Scientist: A loop tryptophan, right after a proline, marks the site on this VOC domain-containing protein from Algoriphagus. The binder is a nanobody.

The target sequence is: MIDIERLDHVLITIPPNTREEVKRFYTETLLLKEIPGTHPNGAIWIQIGEIELHIREEDDHQSASARHSAWVVKDLEAAKAFLQKENIEISFSSLIEGRDRCFFRDPWGNRFELIEYGK

The starting binder is: QVQLQESGGGLVQAGGSLRLSCVASGRPVSTLFMVWFRQAPGKERKFVAAITGTYLAYAESVKGRFTISRDNAKNTVHLQMNSLKPEDTAVYYCHSFTVESSDAYWGKGTQVTVSS

In silico complex, binder last:
């Protein structure tokens, strides 16, 4: 039996030779916090709430996937306005009971869902 | 629905240049993630270059030789291929997608053959 306690981190990929632009997007455009240091495989580590997002260059990076993680935000309308101000397209899915949500992709195709509960 | 049509392939000697075009229809190309892939006979498709908004990306093997660009007025993405090598021989495919996971499309491809 695998006795799982929690999700520790997720990993996404990016195209070769994009590391510096990717770091700027996540830290300067999305205003997320980089976890400093030298990380395995030259990865960029970003703090997402209580978990880490690991970002690594990959020759076969797949950009059109439906794969995503979902991030809970305190104010989805503010998040949408922020993304639109940054010229990041958002899309919407059907309502799920008890939560509002939208999707976006980073410039390299990685897909994310933003969720607000309790509204 | 998006449709993609590639053109500009052909036969060229090593060291030469070609310019590929991918015309999109159904949606403004400025709203699309646009990617070039290539596939050599008997091999998997490999990423070549991508353009999204102002962001560009290139495979290591083509960086410095290939340039991707977008012409919004003609709804077209270009791949300028310089200093071509025999190992660049492949069918080149245009690929597009959006934030919506069901909106992903491939063109039919254009053959590039580089003779030594």
């Amino acid at each position: 039996m695998i006795d799982i306690e929690r999700l520790d981190h997720v990993l996404i990929t990016i195209p070769p030779n994009t590391r510096e632009e990717v770091k700027r997007f996540y830290t300067e455009t999305l205003l997320l916090k980089e976890i400093p240091g030298t990380h395995p495989n030259g990865a960029i580590w970003i703090q997402i709430g209580e978990i880490e997002l690991h970002i690594r260059e990959e020759d076969d990076h797949q950009s059109a996937s439906a794969r995503h993680s979902a991030w809970v935000v305190k104010d989805l309308e503010a998040a949408k306005a922020f993304l639109q101000k940054e010229n990041i397209e958002i899309s919407f899915s059907s309502l799920i009971e008890g939560r509002d949500r939208c999707f976006f992709r980073d410039p390299w195709g990685n897909r994310f869902e933003l969720i607000e509960y309790g509204k | 629905q998006v449709q993609l049509q590639e053109s500009g392939g052909g036969l060229v000697q090593a060291g030469g240049s070609l310019r590929l075009s991918c015309v999109a229809s159904g949606r403004p190309v400025s709203t699309l993630f646009m990617v070039w892939f290539r596939q050599a006979p008997g091999k998997e498709r490999k990423f070549v270059a991508a353009i999204t908004g102002t962001y560009l990306a290139y495979a290591e093997s083509v960086k410095g030789r290939f340039t991707i660009s977008r012409d919004n007025a003609k709804n077209t993405v270009h791949l300028q291929m310089n200093s071509l090598k025999p190992e660049d021989t492949a069918v080149y495919y245009c690929h597009s997608f959006t934030v919506e996971s069901s909106d992903a499309y491939w063109g039919k491809g254009t053959q590039v053959t580089v003779s030594s």

Where do they meet?

Colleague: Numbering each chain sequentially, without an antibody scheme, binder Y55 in CDR2 rests on that pair, target P107 and W108. Binder F33 in CDR1 and F97 in CDR3 lie against target R105 and G109. All structures and outcomes here are computed, not measured, and real binding may differ.

Scientist: Suppose the binder has F to N at position 33. Is it a poorer binder?

Colleague: Yes, it is predicted to be poorer. Phenylalanine covers target R105, P107 and G109, whereas the asparagine candidate cannot be placed reliably. Losing the ring's broad surface is a plausible cause.

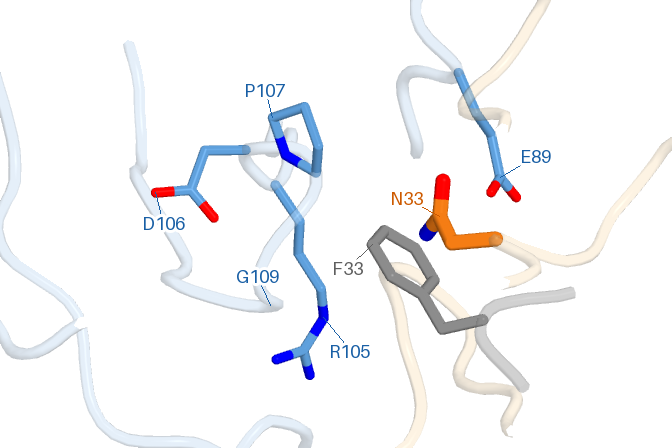
F to N at position 33 near target R105, P107 and G109, with the old side chain gray, the new one orange and target residues blue. Here and below, any dashes link polar atoms that lie close in one sampled model; the text follows the consensus of the predictions, so the two can differ.

Scientist: True or false: L to A at position 56 with F to K at position 97 changes binding very little.

Colleague: False; predicted binding deteriorates sharply, and no dependable pose emerges. Binder L56 in CDR2 only grazes target T18 and E21, while F97 lies against target S63, A64, R105 and G109. Lysine beside that arginine may be unfavorable, but neither mutation is isolated.

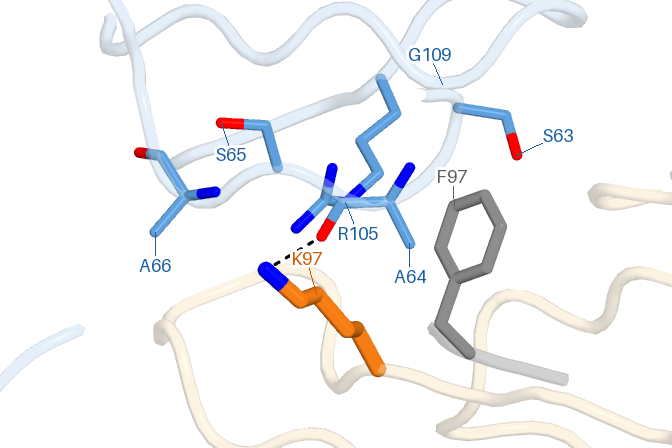
F to K at position 97, with target S63, A64, R105 and G109.

Scientist: Does F to Y at position 33 with Y to M at position 55 raise, lower or preserve binding?

Colleague: It lowers predicted binding, so the start remains the running best. Both original rings touch target P107. The new arrangement is uncertain, so contacts cannot tell us whether the added hydroxyl or the flexible methionine is responsible.

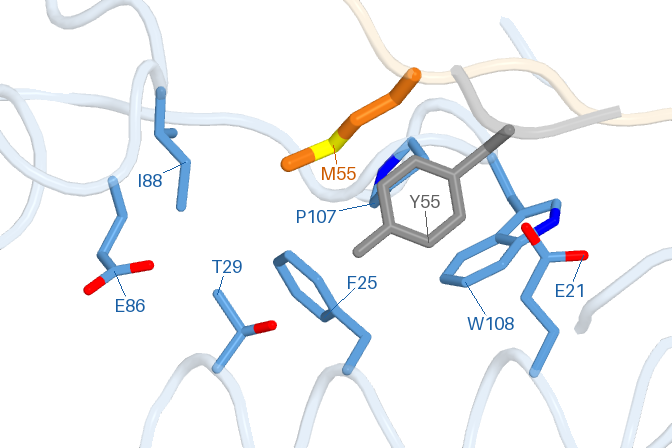
Y to M at position 55, with target F25, P107 and W108.

Scientist: Is the binder better or worse with Y to F at position 55 and D to E at position 103?

Colleague: Better, as modelled, and both carry forward. Binder F55 keeps target P107 and W108 and adds helix residues R24 and F25. Shedding the hydroxyl may suit this largely nonpolar patch, though the mutations come together. In CDR3, E103 brushes target A64, where aspartate has no lasting contact. Binder T54 also gains hydrogen bonding to target E86, while binder F33 leaves P107.

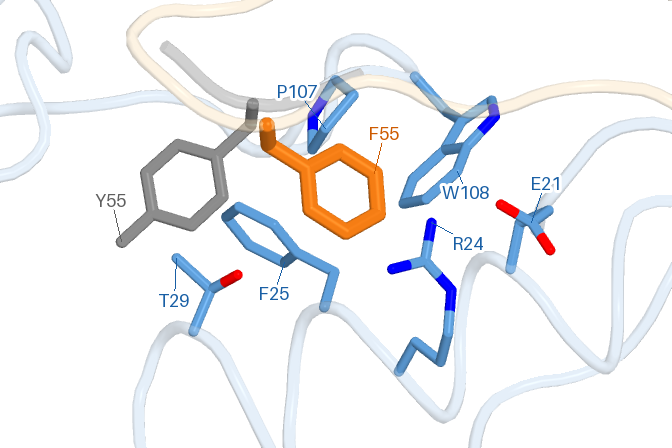
Y to F at position 55 near target R24, F25, P107 and W108, with the old binder laid onto the new pose.

Scientist: Does F to V at position 55 strengthen binding?

Colleague: No, predicted binding gets much weaker, with no trustworthy pose. Short, branched valine probably cannot span the target from R24 and F25 to P107 and W108 as the ring does.

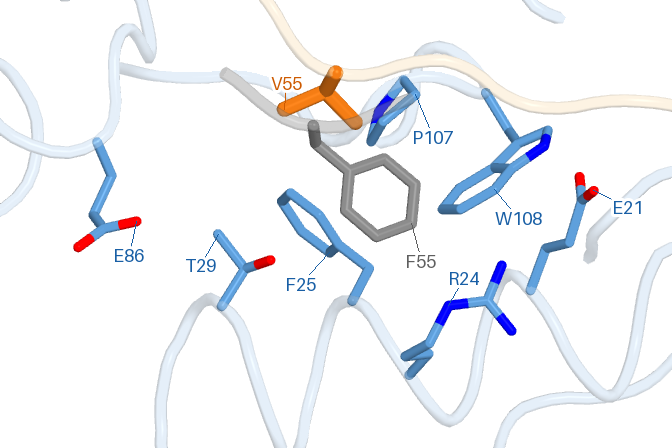
F to V at position 55, with target R24, F25, P107 and W108.

Scientist: Suppose we have F to H at position 33 and T to N at position 54. Is that candidate poorer?

Colleague: No, it is predicted to be better and becomes the running best. Histidine keeps a ring against target R105. In CDR2, asparagine retains threonine's backbone pairing with target E86, trading the other hydrogen bonds there for ones to N87 and the K85 backbone. Target E89 also picks up a salt bridge from binder R27 and a backbone hydrogen bond from V99. Either mutation could supply the benefit.

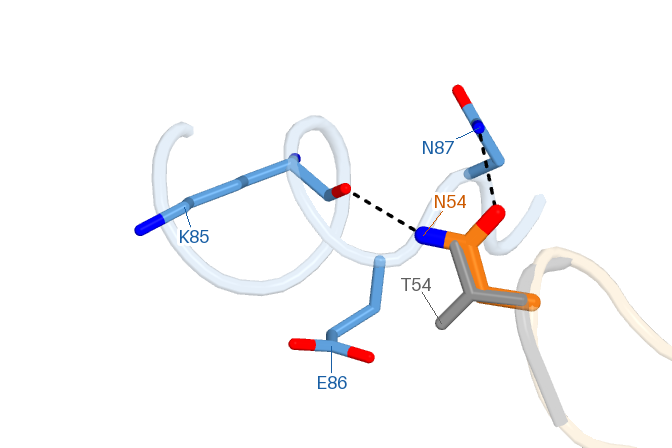
T to N at position 54, with target K85, E86 and N87.

Scientist: True or false: R to T at position 27 with F to I at position 55 makes little difference.

Colleague: False; computed binding falls steeply. Threonine in CDR1 gives up the salt bridge to target E89. Isoleucine holds target F25 and P107 but loses R24 and W108, and binder residues 56 to 58 lose contacts with that helix. Both mutations may contribute.

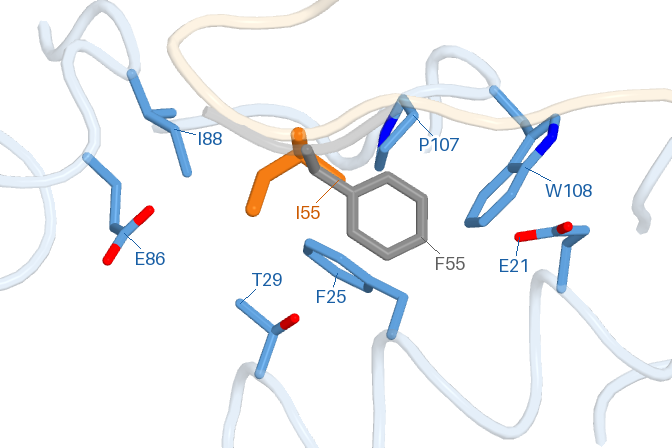
F to I at position 55, with target F25, P107 and W108.

Scientist: Tell me whether T to Y at position 98 raises, lowers or preserves binding.

Colleague: It raises predicted binding and is kept. Either residue at this CDR3 position bonds to target R105 through its backbone, so direct contacts don't explain the gain. The effect may be indirect: binder H33 gains a hydrogen bond to the target D106 backbone, and binder K63 is no longer near the like-charged target R24, although framework F47 loses target W108.

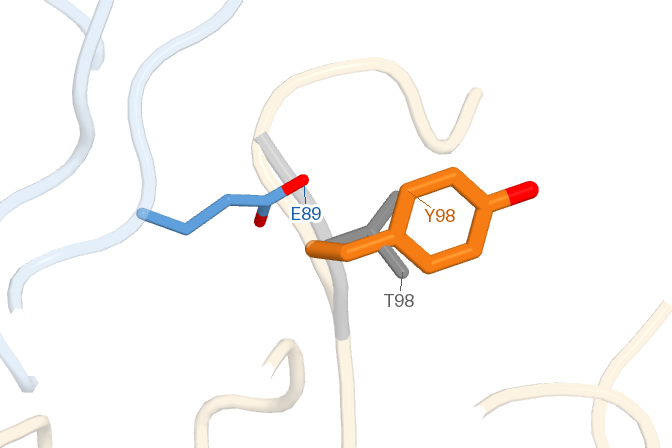
T to Y at position 98, with target E89.

Scientist: Does E to Q at position 103 make a better or a worse binder?

Colleague: Neither; the prediction is comparable, and E103 stays. Both side chains merely skim target A64, suggesting that the charge matters little here.

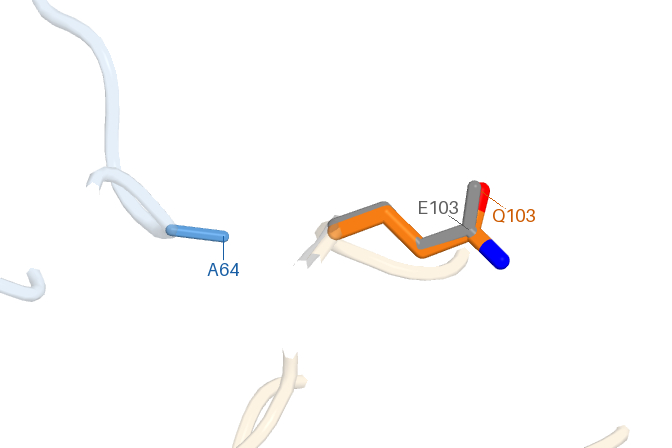
E to Q at position 103, with target A64.

Scientist: Does L to K at position 56 with F to D at position 97 strengthen binding?

Colleague: No, it is expected to be far weaker, and the pose is unresolved. In the running best, the backbone of binder L56 bonds to target R24, and F97 sits against target S63, R105, W108 and G109. Aspartate might seem a partner for R105, yet candidates with either charge at 97 fare badly. That hints at a need for the ring, though both also alter position 56.

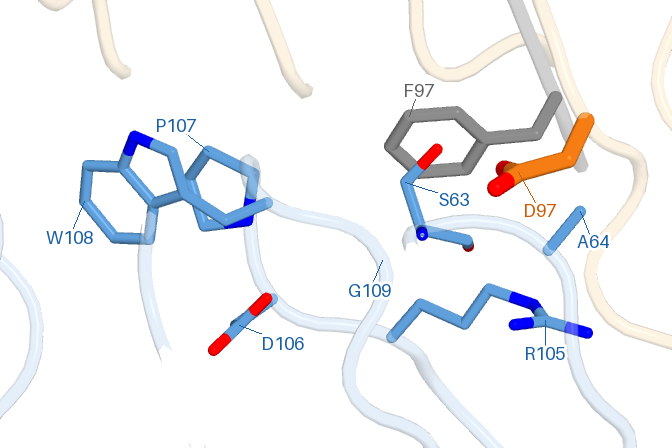
F to D at position 97, with target S63, R105, W108 and G109.

Scientist: Suppose V to Y at position 99 comes with S to R at position 102. Is the binder poorer?

Colleague: Yes, much poorer in the prediction. V99 in CDR3 nestles against target E89, S91, F103 and F104. Tyrosine reaches target I90 but loses both phenylalanines, and binder E100 loses target S91. Position 102 hardly meets target A64 either way, so excess bulk at 99 is the likelier cause.

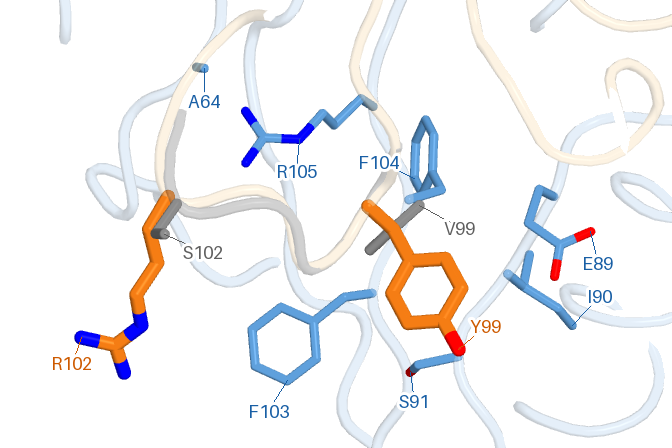
V to Y at position 99 and S to R at position 102, with target A64, S91, F103 and F104.

Scientist: True or false: Y to H at position 58 changes binding very little.

Colleague: True, as computed, so Y58 stays. Both CDR2 rings only graze target E21. Binder H33 gains contact with target P107 and the R105 backbone, without evident benefit.

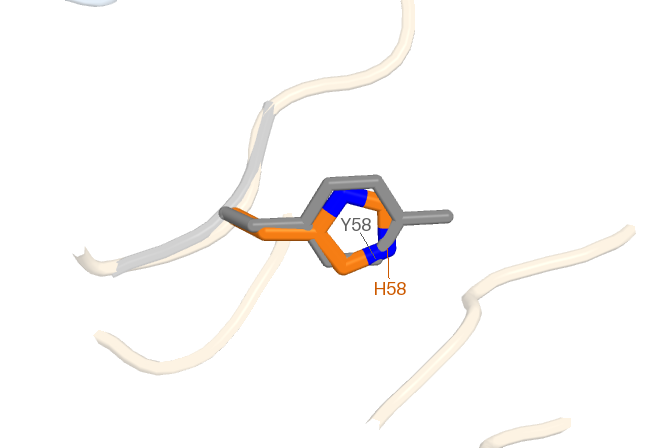
Y to H at position 58, with no target residue close enough to draw.

Scientist: Is binding raised, lowered or preserved by F to P at position 55?

Colleague: Greatly lowered, the prediction says. Proline has no stable hold on the patch phenylalanine covers. Binder N54 loses its bonds to the target K85 and E86 backbone, and binder T52 leaves target P107, perhaps because proline reshapes CDR2. Other binder residues settle onto P107 and W108 without compensating.

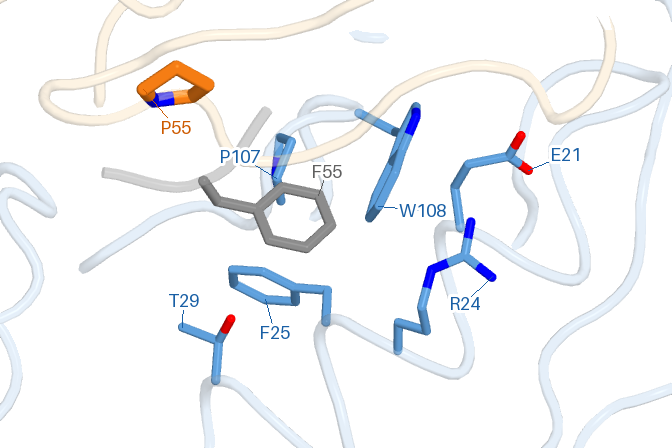
F to P at position 55, with target R24, F25, P107 and W108.

Scientist: Is the candidate with H to M at position 33 and F to Y at position 97 better or worse?

Colleague: Far worse, as modelled. Methionine still touches target R105 but drops the bond to the D106 backbone. Tyrosine bonds to the backbone of target P107 and G109 but leaves R105. New hydrogen bonds apparently need not repay what is displaced, though the blame cannot be divided.

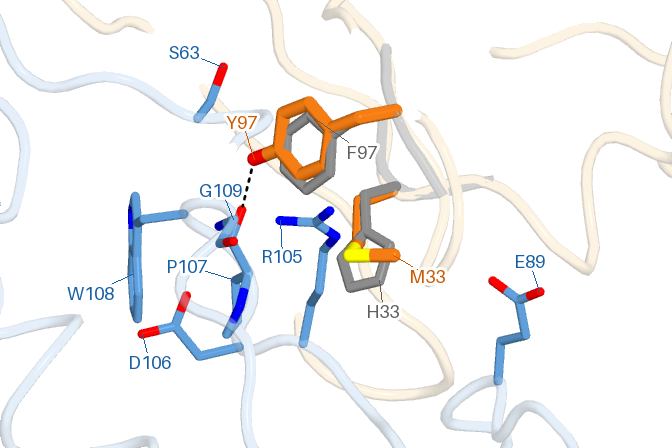
F to Y at position 97 and H to M at position 33, with target R105, D106, P107 and G109.

Scientist: Does F to L at position 97 with Y to R at position 98 strengthen binding?

Colleague: No, predicted binding weakens greatly. Leucine keeps target R105 and adds A64, but loses S63, W108 and G109. Binder R98 forms a salt bridge with target E89 while binder R27 loses its own, so the bridge may just change hands. Binder H33 also shifts from target R105 and D106 to P107.

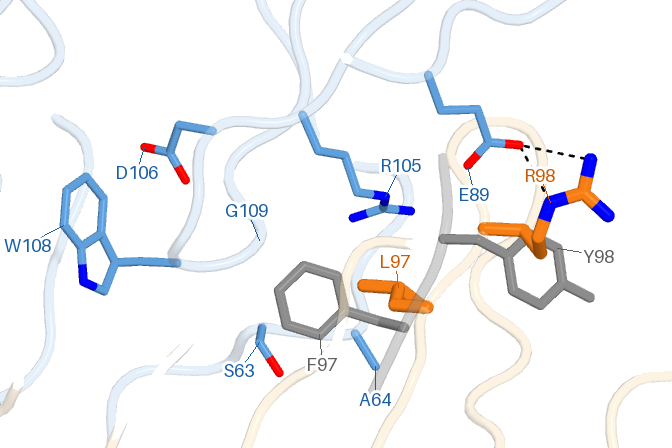
F to L at position 97 and Y to R at position 98, with target E89, R105 and W108.

Scientist: Suppose H to R at position 33 comes alone. Is the binder poorer?

Colleague: Yes, it is predicted to be far poorer. Arginine bonds to the backbone of target D106 and P107 but gives up histidine's packing against R105. A long, positive side chain probably suits that neighboring arginine less than a compact ring does.

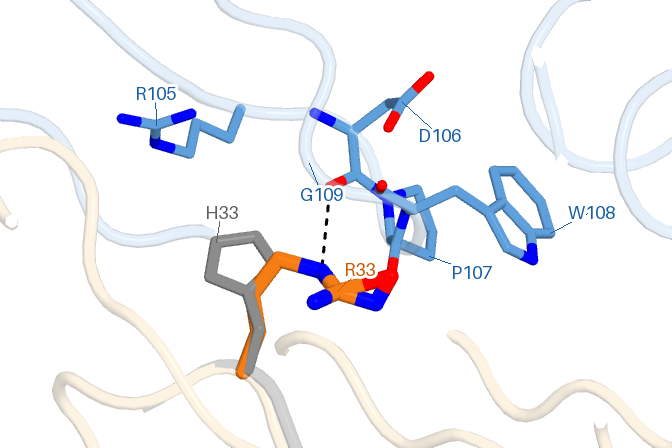
H to R at position 33, with target R105, D106 and P107.

Scientist: True or false: H to L at position 33 with Y to W at position 98 leaves binding much the same.

Colleague: False; computed binding declines. Leucine touches target R105 and P107, but its side chain cannot hydrogen bond to D106. Tryptophan keeps the backbone bond to target R105, while binder V99 loses its bond to target E89. The missing bonds may explain the decline.

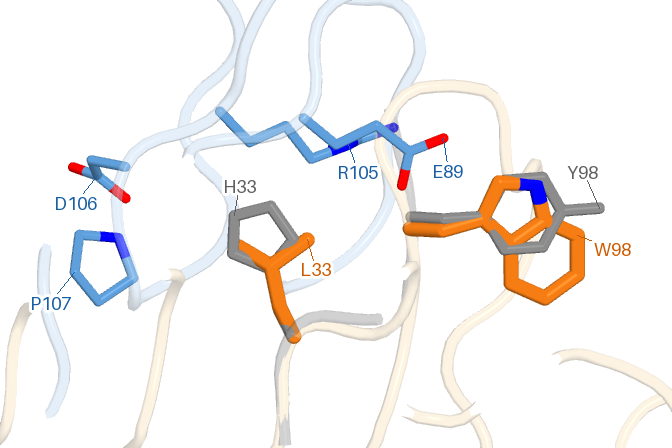
H to L at position 33 and Y to W at position 98, with target E89, R105, D106 and P107.

Scientist: Does T to I at position 31 raise, lower or preserve binding?

Colleague: It preserves predicted binding and is not kept. In CDR1, isoleucine leans on target E89, which threonine scarcely reaches, but binder R27 loses its salt bridge there. The effects may cancel.

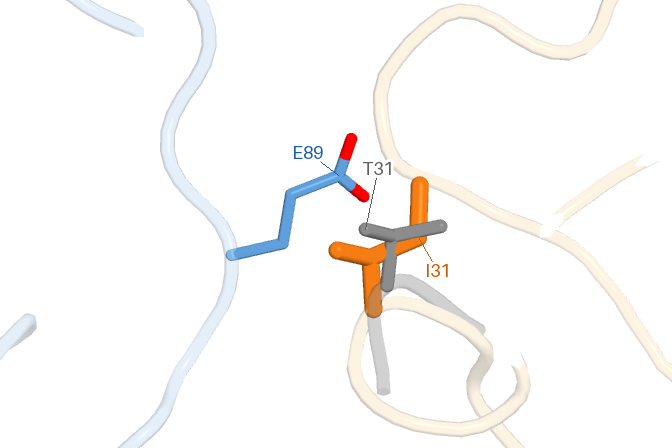
T to I at position 31, with target E89.

Scientist: Do N to W at position 54 and V to F at position 99 give a better or a worse binder?

Colleague: A much worse one, by prediction. Tryptophan keeps the bonds to target K85 and E86 but not the one to N87. Phenylalanine lies against target R105 and R111 but loses E89 and F104, and binder E100 loses its salt bridge to R111. Bulk at 99 is again suspect, though not isolated.

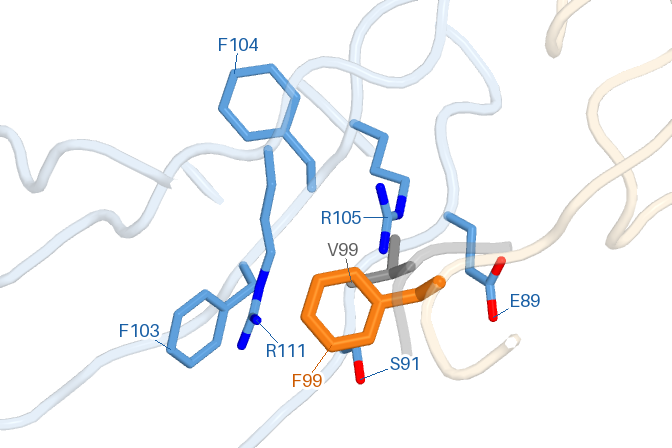
V to F at position 99, with target E89, S91, F103, F104 and R111.

Scientist: Which design is best overall?

Colleague: The one with F to H at position 33, T to N at position 54, Y to F at position 55, T to Y at position 98 and D to E at position 103. It is predicted to bind far better than the start, with a confidently modelled interface.

Its sequence is: QVQLQESGGGLVQAGGSLRLSCVASGRPVSTLHMVWFRQAPGKERKFVAAITGNFLAYAESVKGRFTISRDNAKNTVHLQMNSLKPEDTAVYYCHSFYVESSEAYWGKGTQVTVSS

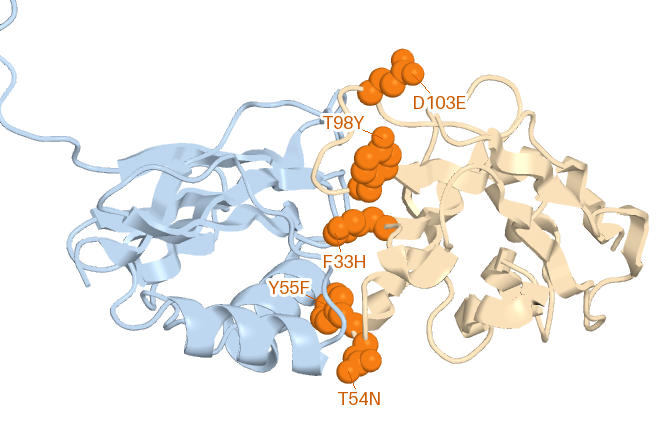
The whole final complex, with the target pale blue, the binder pale orange and side chains that differ from the start as orange spheres.

Scientist: What does this target want from a binder?

Colleague: The predictions favor phenylalanine at binder position 55, spanning target R24, F25, P107 and W108, and a compact ring at 33 against target R105, with histidine also bonding to D106. Tyrosine is favored over threonine at 98, perhaps indirectly. On evidence from paired mutations only, they favor phenylalanine at 97, small nonpolar valine at 99 against target F103 and F104, asparagine at 54 bonding around target K85 to N87, and possibly arginine at 27 facing target E89.

Binder positions 31, 58 and 103 tolerate the single mutations seen. The predictions discourage aliphatic residues or proline at 55, asparagine or arginine at 33 and, less certainly, charge at 97 or large rings at 99.